Nanobody design against a HicA family toxin

The target is a type II toxin-antitoxin system HicA family toxin, or possibly one domain of it: MPPLAPVSWRELVKRFRELGFEGPYAGGRHPQMRRVDVTVVIPNQHEGDIGVGLLQRILRQAGVSRDEWLGQ

The starting nanobody, numbered sequentially along its chain, is: EVQLVESGGGLVQPGGSLRLSCAASGVDTTRSLMGWFRQAPGKGREFVATHVRWGSSTRTNYADSVKGRFTISRDNAGNSVYLQMNSLRAEDTAVYYCLFQRLGGSASTKPEYYWGQGTQVTVSS

The predicted pose of the binder on its target:
Amino acid sequence: MPPLAPVSWRELVKRFRELGFEGPYAGGRHPQMRRVDVTVVIPNQHEGDIGVGLLQRILRQAGVSRDEWLGQ
Amino acid sequence: EVQLVESGGGLVQPGGSLRLSCAASGVDTTRSLMGWFRQAPGKGREFVATHVRWGSSTRTNYADSVKGRFTISRDNAGNSVYLQMNSLRAEDTAVYYCLFQRLGGSASTKPEYYWGQGTQVTVSS
């Protein structure tokens, strides 16, 4: 059972690009990353690292499984 | 080189069904997004459905306008994607295009999308 771990903002963006997302793009108060089928809102870069709780919510919004995120 | 071949289009009455198929060749599909877009006359291409495969893990997504009526699936080998279209309506009339996107870092320089030539679906009212 590999646990999710906190990640930096830059690592979040890198991993989402590997999963087929583009961006980030400006969108309202928070940037967005977009794939042909889904758009996900991510935190602003200056808000520090993304903890596990927030990461889980971002992955759920994006429809990204744990296996996809972990590179498995 | 990646090639996508669609089939299954045709003429159908409202309320009818069709099943579209798309076969991918020349590519590893084990980490990939495959899906369907459609384009009606005078409009841009619009999202219909996607099937994301990551090894044994799969996810699907649908445009709101087709949820409950269309089902996307992929064969076990993962090289073919299907769109079962039920309860068809006149507004579903369009050319349907198969889409492929490689996932997992194979697009390190730029994202590449591969499109089929399209298959016509006509729902006569």

All structures and binding effects described here are computed predictions, not measurements.

Trial 1 makes R59D/L99M in the starting nanobody, and the modelled interface deteriorates. In the binder's CDR2, Arg59 lies against the target's Gly63 and Ser65, whereas Asp59 sits against target Glu68, where the two negative charges may repel. In CDR3, Met99 touches target Val36 just as Leu99 does. The charge is the likelier problem, although neither mutation is tested alone.

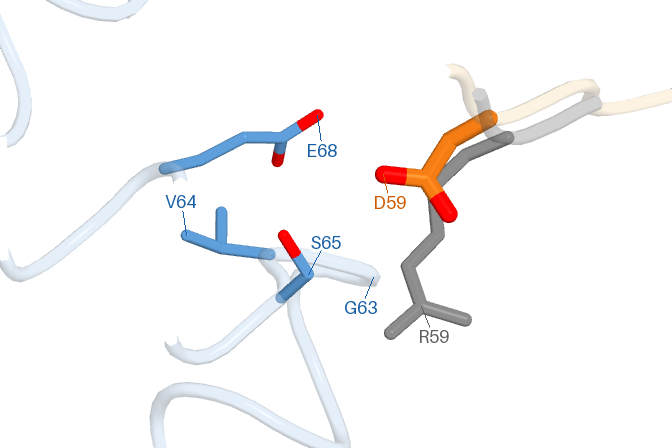
R59D beside target Gly63, Val64, Ser65 and Glu68, with the old side chain in gray, the new one in orange and target residues in blue. Dashes in these pictures mark polar contacts in a single prediction; the discussion ignores those that don't recur across predictions.

With V52H/L99I in trial 2, the modelled interface also deteriorates. Val52 in CDR2 only grazes target Arg35 and Glu68, while His52 reaches Glu68 and hydrogen-bonds to it. Ile99 stays against target Val36. Elsewhere, binder Arg31 moves its backbone hydrogen bond from target Gly71 to Gln72, binder Arg59 leaves target Ser65, and CDR3 gains contacts with target Glu18 and Gly20. These exchanges offer no clear reason for the decline.

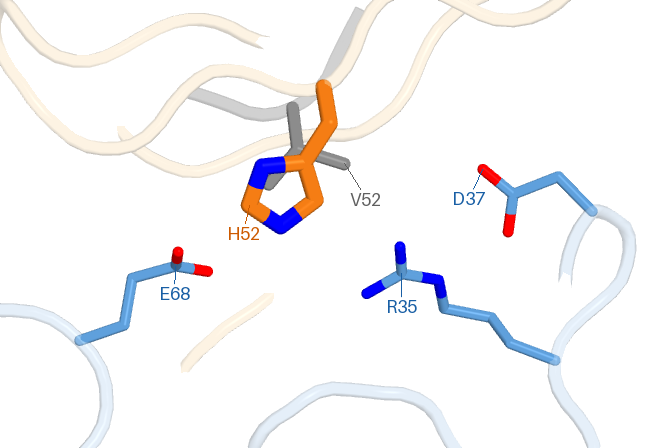
V52H with target Arg35, Asp37 and Glu68.

Trial 3 introduces R31A/S57F, and the modelled interface deteriorates. Ala31 in CDR1 cannot make the arginine's hydrogen bond to the backbone of target Gly71. In CDR2, Phe57 trades the serine's hydrogen bond with target Ser65 for contact with Asp67, a charged partner poorly suited to a phenyl ring. The loss of these polar links may outweigh a new salt bridge between binder Arg59 and target Glu68.

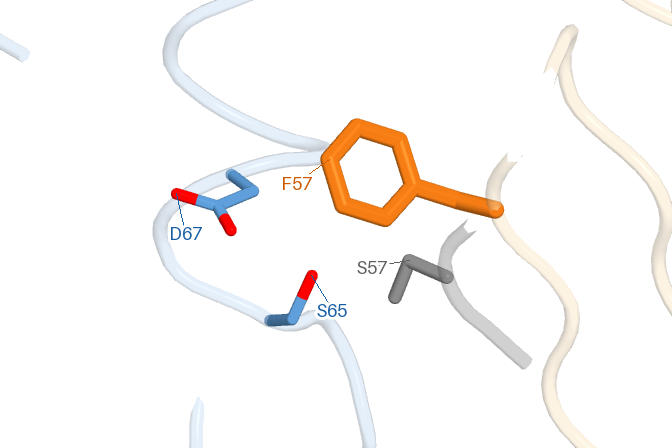
S57F with target Ser65 and Asp67.

Trial 4 pairs T50R/L103N, and the modelled interface deteriorates sharply. Thr50 in CDR2 both touches and hydrogen-bonds to target Asp37. Arg50 instead lies against the like-charged target Arg35, and the nanobody adopts a different pose. In CDR3, Asn103 rests on target Gly20, which Leu103 only skims. Losing Asp37 and bringing positive charges together is a plausible cause, but the second mutation may contribute.

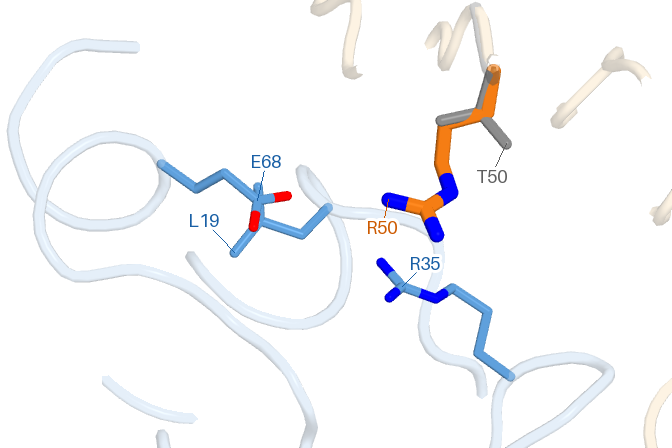
T50R with target Leu19, Arg35 and Glu68, the old binder overlaid on the new pose.

T50P alone, in trial 5, brings a large deterioration in the modelled interface. Proline still touches target Asp37 but has no hydroxyl to offer its carboxylate, and it may also strain the binder's backbone. Binder Gln101 gains contact with target Gly20, while binder Arg59 loses target Ser65. Contact with Asp37 is apparently not enough by itself.

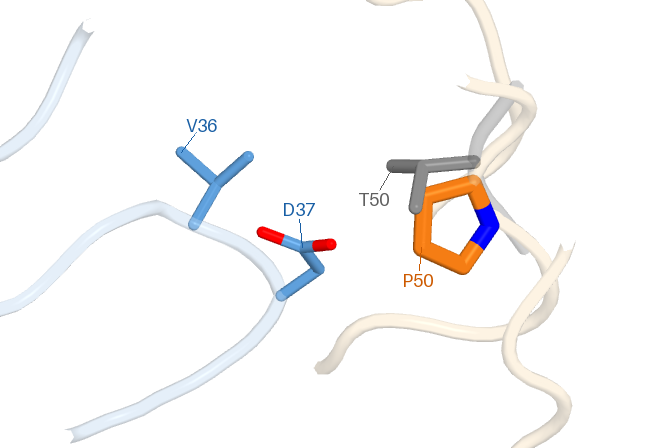
T50P with target Val36 and Asp37.

Trial 6 makes S57N and leaves the modelled interface essentially unchanged. Ser57 hydrogen-bonds to target Ser65, and Asn57 bonds to Asp67 instead. Binder Arg31 also gains a hydrogen bond to the backbone of target Gln72. One small polar side chain seems able to stand in for another here. The mutation is not kept, so the starting sequence remains the working design.

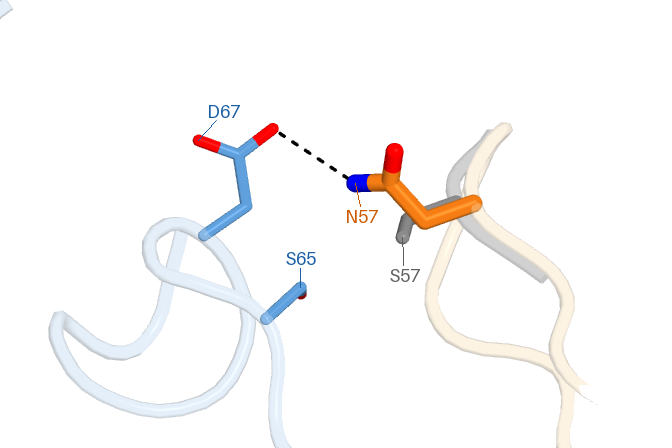
S57N with target Ser65 and Asp67.

For L33Y in trial 7, the modelled interface deteriorates severely. Leu33 in CDR1 fits against target Arg35 and Val36. With tyrosine there, the nanobody cannot be placed reliably on the target, so its new contacts are uncertain. The larger, rigid ring may not fit the space that leucine fills.

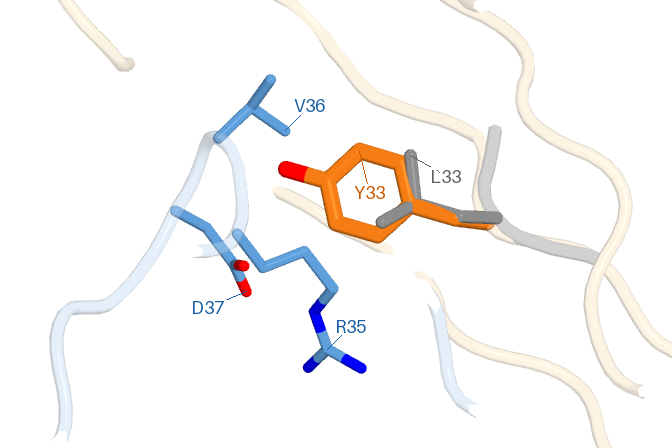
L33Y with target Arg35, Val36 and Asp37.

Trial 8 changes CDR3 with Q101L/G104D, and the modelled interface improves. Leu101 gives up the glutamine's hydrogen bond to the backbone of target Gly20 and settles against target Arg35, whose side chain has a nonpolar stretch that suits leucine. Asp104 only brushes target Glu18, but the backbone hydrogen bond that Gly104 makes to that residue passes to binder Gly105. Binder Trp54 and Pro111 gain contact with target Asp67 and Gly20 respectively, while binder Arg59 loses target Ser65. The gain may come from a better-seated loop and belongs to the pair. Both mutations enter the working design.

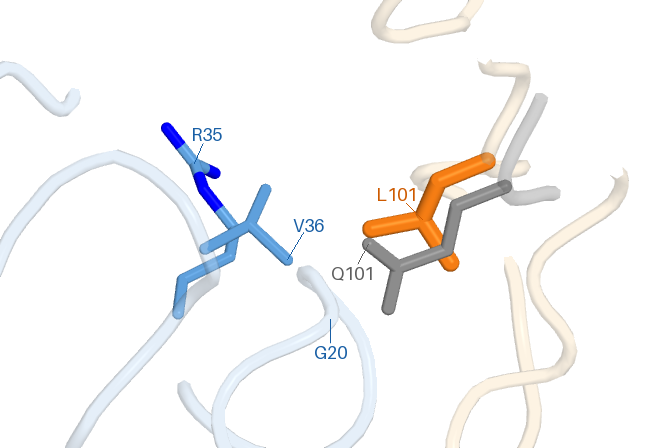
Q101L with target Gly20, Arg35 and Val36.

Trial 9 adds R31K, and the modelled interface deteriorates markedly. In the working design, Arg31 is only in glancing contact with target Gly71 and Gln72, and the same holds for Lys31. Binder Ala107 gains contact with target Glu18. The contacts do not explain the drop, but positive charge alone seems insufficient at position 31.

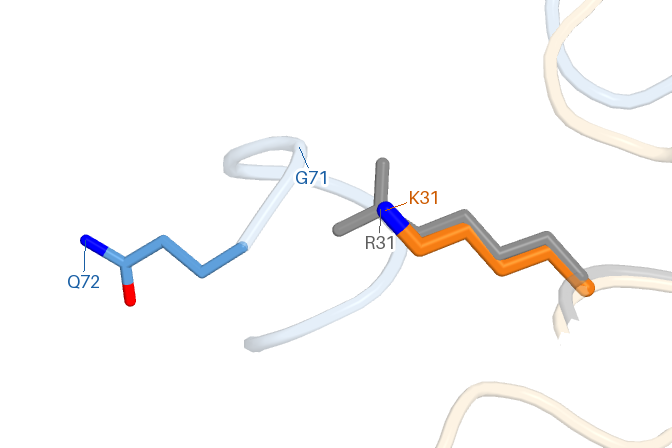
R31K with target Gly71 and Gln72.

With L103H in trial 10, the modelled interface deteriorates greatly. Leu103 lies loosely near target Glu18, Leu19, Arg35 and Glu68. His103 makes closer contact with Glu18 and Gly20 and hydrogen-bonds to the backbone of target Arg17. Added contacts do not account for a loss, though both this result and the asparagine of trial 4 are consistent with a preference for a nonpolar side chain.

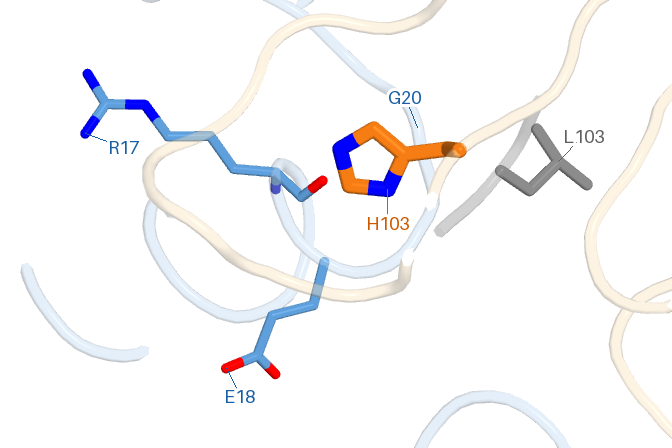
L103H with target Arg17, Glu18 and Gly20, the old binder overlaid on the new pose.

Trial 11 combines R59I/S106R, and the modelled interface deteriorates steeply. Ile59 touches target Gly63 and Val64 but cannot reproduce the arginine's hydrogen bond to the Gly63 backbone. In CDR3, Ser106 skims target Arg17 and Glu18, while Arg106 finds no stable partner. The loop also loses its hold on the target: binder Leu101 leaves Arg35, Gly105 leaves Glu18 and Ala107 leaves Lys14. Either mutation could be responsible.

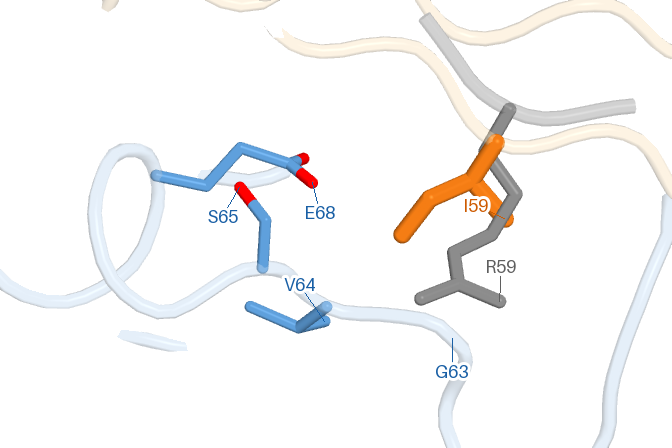
R59I with target Gly63, Val64, Ser65 and Glu68.

T50N in trial 12 causes a large deterioration of the modelled interface. Asn50 still hydrogen-bonds to target Asp37 but lacks the threonine's close fit against it. Binder Leu33 loses target Arg35, and framework residue Asn61 loses its hydrogen bond to the Asp37 backbone. Taken with the proline result, this suggests that position 50 needs both the hydrogen bond and the compact shape of threonine.

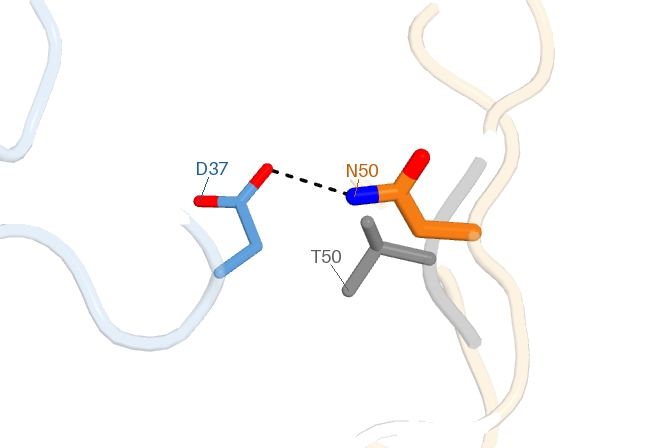
T50N with target Asp37.

Trial 13 makes Y113K in CDR3, and the modelled interface improves. Tyr113 lies against target Val36 and hydrogen-bonds to its backbone, whereas Lys113 only grazes Val36 and Glu22. Binder Arg59 also fits less closely against target Gly63. The lost contacts do not explain the gain. Attraction between the lysine and the acidic Glu22 is one possibility, although no steady salt bridge appears. Y113K joins Q101L/G104D in the working design.

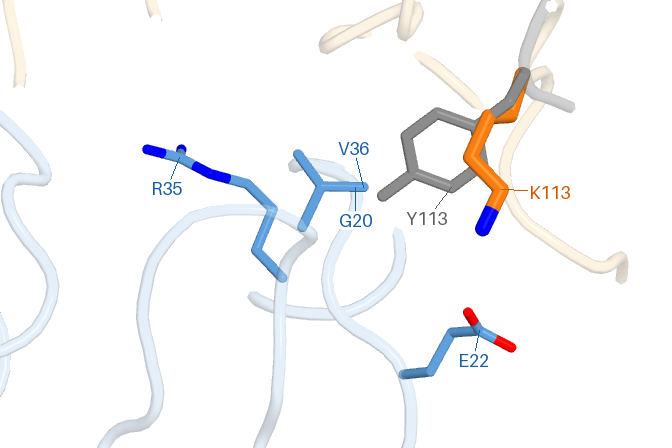
Y113K with target Gly20, Glu22, Arg35 and Val36.

Under T30S/D104F in trial 14, the modelled interface deteriorates substantially. Neither threonine nor serine at CDR1 position 30 has a lasting contact with the target. Phe104 reaches target Gly71, whereas Asp104 stays near Glu18, and binder Arg31 regains its hydrogen bond to the Gly71 backbone. The bulky ring might disturb CDR3, but the contacts show no obvious fault and the mutations are not separated.

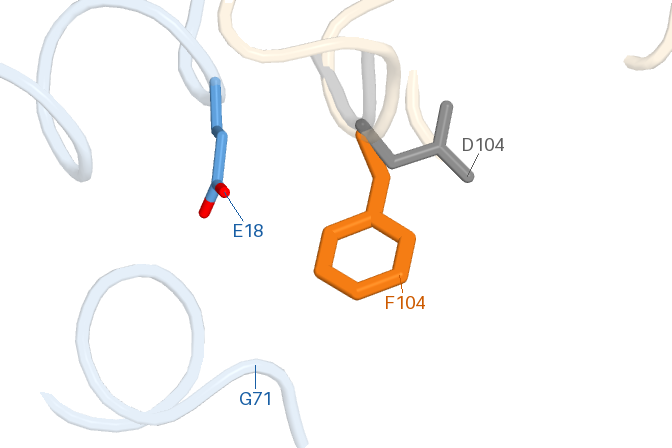
D104F with target Glu18 and Gly71.

Trial 15 introduces S106D/P111I in CDR3, and the modelled interface deteriorates. Asp106 only brushes target Glu18, a residue of the same charge, and no longer approaches Arg17 as serine does. Ile111 keeps the proline's contact with target Glu22 but loses Gly20. The added charge or the loss of proline's rigidity could each be costly.

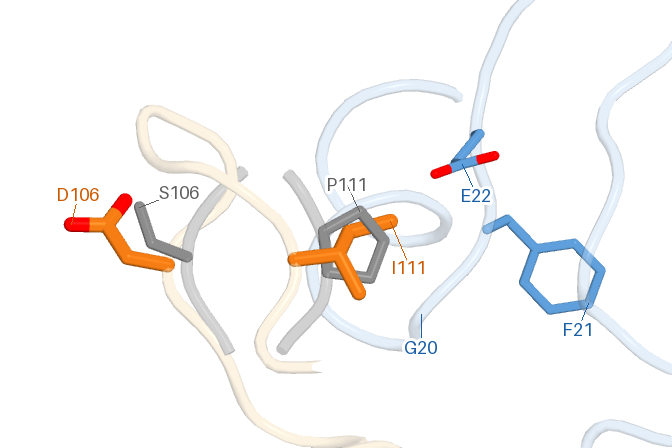
P111I and S106D with target Gly20, Phe21 and Glu22.

R31D follows in trial 16, and the modelled interface deteriorates sharply. Arg31 lightly touches target Gly71 and Gln72, but Asp31 has no stable contact and the nanobody shifts to a different pose. A short acidic side chain may be ill suited to the carbonyl groups at this end of the target. Since lysine also fares poorly, arginine's reach and guanidinium group may matter as well as its charge.

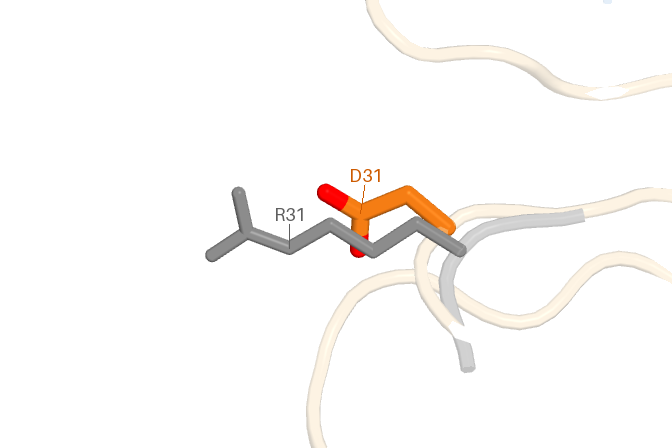
R31D, with the old binder overlaid on the new pose and no target residue near enough to be drawn.

Trial 17 makes D104Q/S106R, and the modelled interface deteriorates heavily. Gln104 grazes target Glu18 much as Asp104 does, and Arg106 again has no steady partner. The contacts say little about the cause. S106R is shared with trial 11, which makes it a suspect, but it is never tested alone.

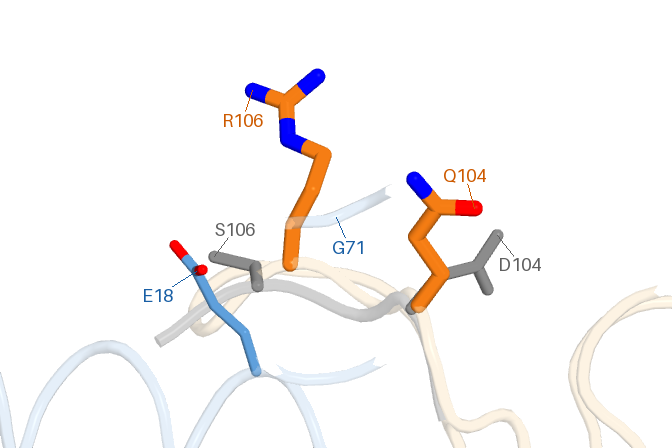
D104Q and S106R with target Glu18 and Gly71.

With L101Y/G105P in trial 18, the modelled interface deteriorates by a wide margin. Tyr101 hydrogen-bonds to the backbone of target Gly20 and touches Gly20 and Val36, but loses the leucine's contact with Arg35. Pro105 rests on target Glu18, yet has no amide hydrogen and loses the glycine's backbone hydrogen bond. Binder Trp54, Ala107 and Pro111 also lose contacts, while Arg59 and Leu103 gain some. A reshaped CDR3 is a plausible explanation, with either mutation contributing.

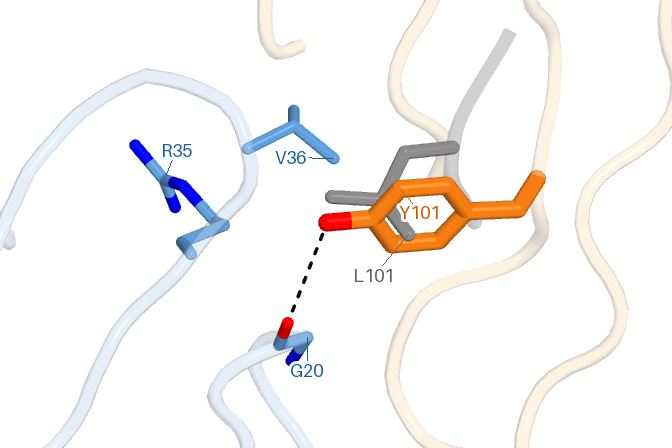
L101Y with target Gly20, Arg35 and Val36.

Trial 19 makes L101T, and the modelled interface deteriorates. Leu101 spans target Gly20 and Arg35, while the shorter Thr101 holds neither. Binder Lys113 gains a salt bridge with target Glu22 and contact with Val36, and binder Arg59 settles against target Gly63, but these gains apparently do not compensate. This single mutation supports a role for the leucine's nonpolar reach.

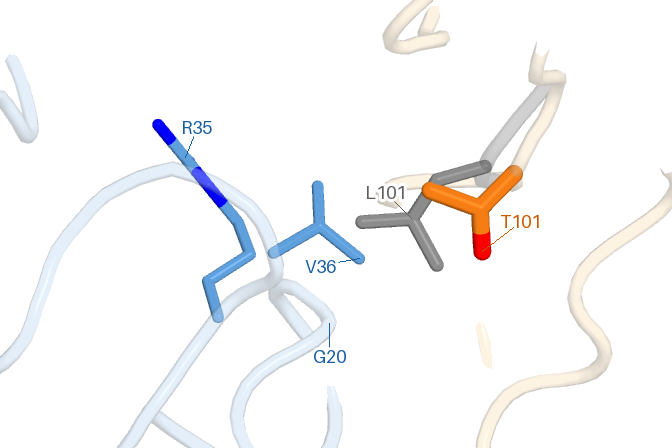
L101T with target Gly20, Arg35 and Val36.

The best design overall carries Q101L/G104D/Y113K. Its modelled interface is greatly improved over the start and is predicted with confidence. Its sequence is: EVQLVESGGGLVQPGGSLRLSCAASGVDTTRSLMGWFRQAPGKGREFVATHVRWGSSTRTNYADSVKGRFTISRDNAGNSVYLQMNSLRAEDTAVYYCLFLRLDGSASTKPEKYWGQGTQVTVSS

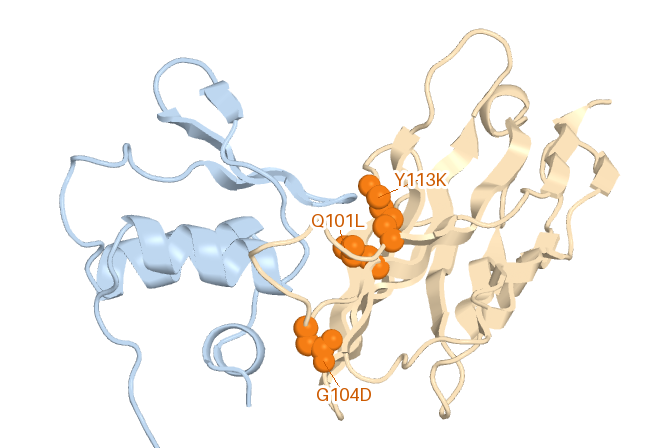
The whole final complex, with the target in pale blue, the binder in pale orange and the side chains that differ from the start as orange spheres.

The predictions favor a close fit around target Arg35, Val36 and Asp37. Nonpolar binder side chains cover this stretch: Leu33 and Leu101 meet Arg35, Leu33, Phe37 and Leu99 meet Val36, and Phe47 meets Asp37. Target Asp37 also takes hydrogen bonds from binder Thr50 and, through its backbone, from binder Asn61. Threonine is preferred to every replacement tried at position 50, and leucine is preferred to a bulky tyrosine at 33 or a short threonine at 101.

On one side of this patch, the large aromatic Trp54 of the binder covers target Leu19, Asp67, Glu68 and Gly71 and hydrogen-bonds to the Gln72 backbone. Binder Arg59, although close to the positive target Arg35, forms a salt bridge with Glu68 and a hydrogen bond to the Gly63 backbone. On the other side, binder Gly105 bonds to the backbone of target Glu18, Ala107 touches target Lys14, and Pro111 lies on target Gly20 and Glu22. The predictions also favor Arg31, Leu103 and Lys113 in the binder despite their sparse contacts, and accept serine or asparagine at 57.

The modelled results argue against lysine or aspartate at binder position 31 and histidine at 103. With less certainty, because these mutations come only in pairs, they also argue against an acid at 59, arginine at 50, proline at 105 and a charged residue at 106. An extra hydrogen bond or salt bridge does not reliably improve the modelled interface, so the predictions favor preserving the fit around target Arg35 to Asp37 over adding polar contacts.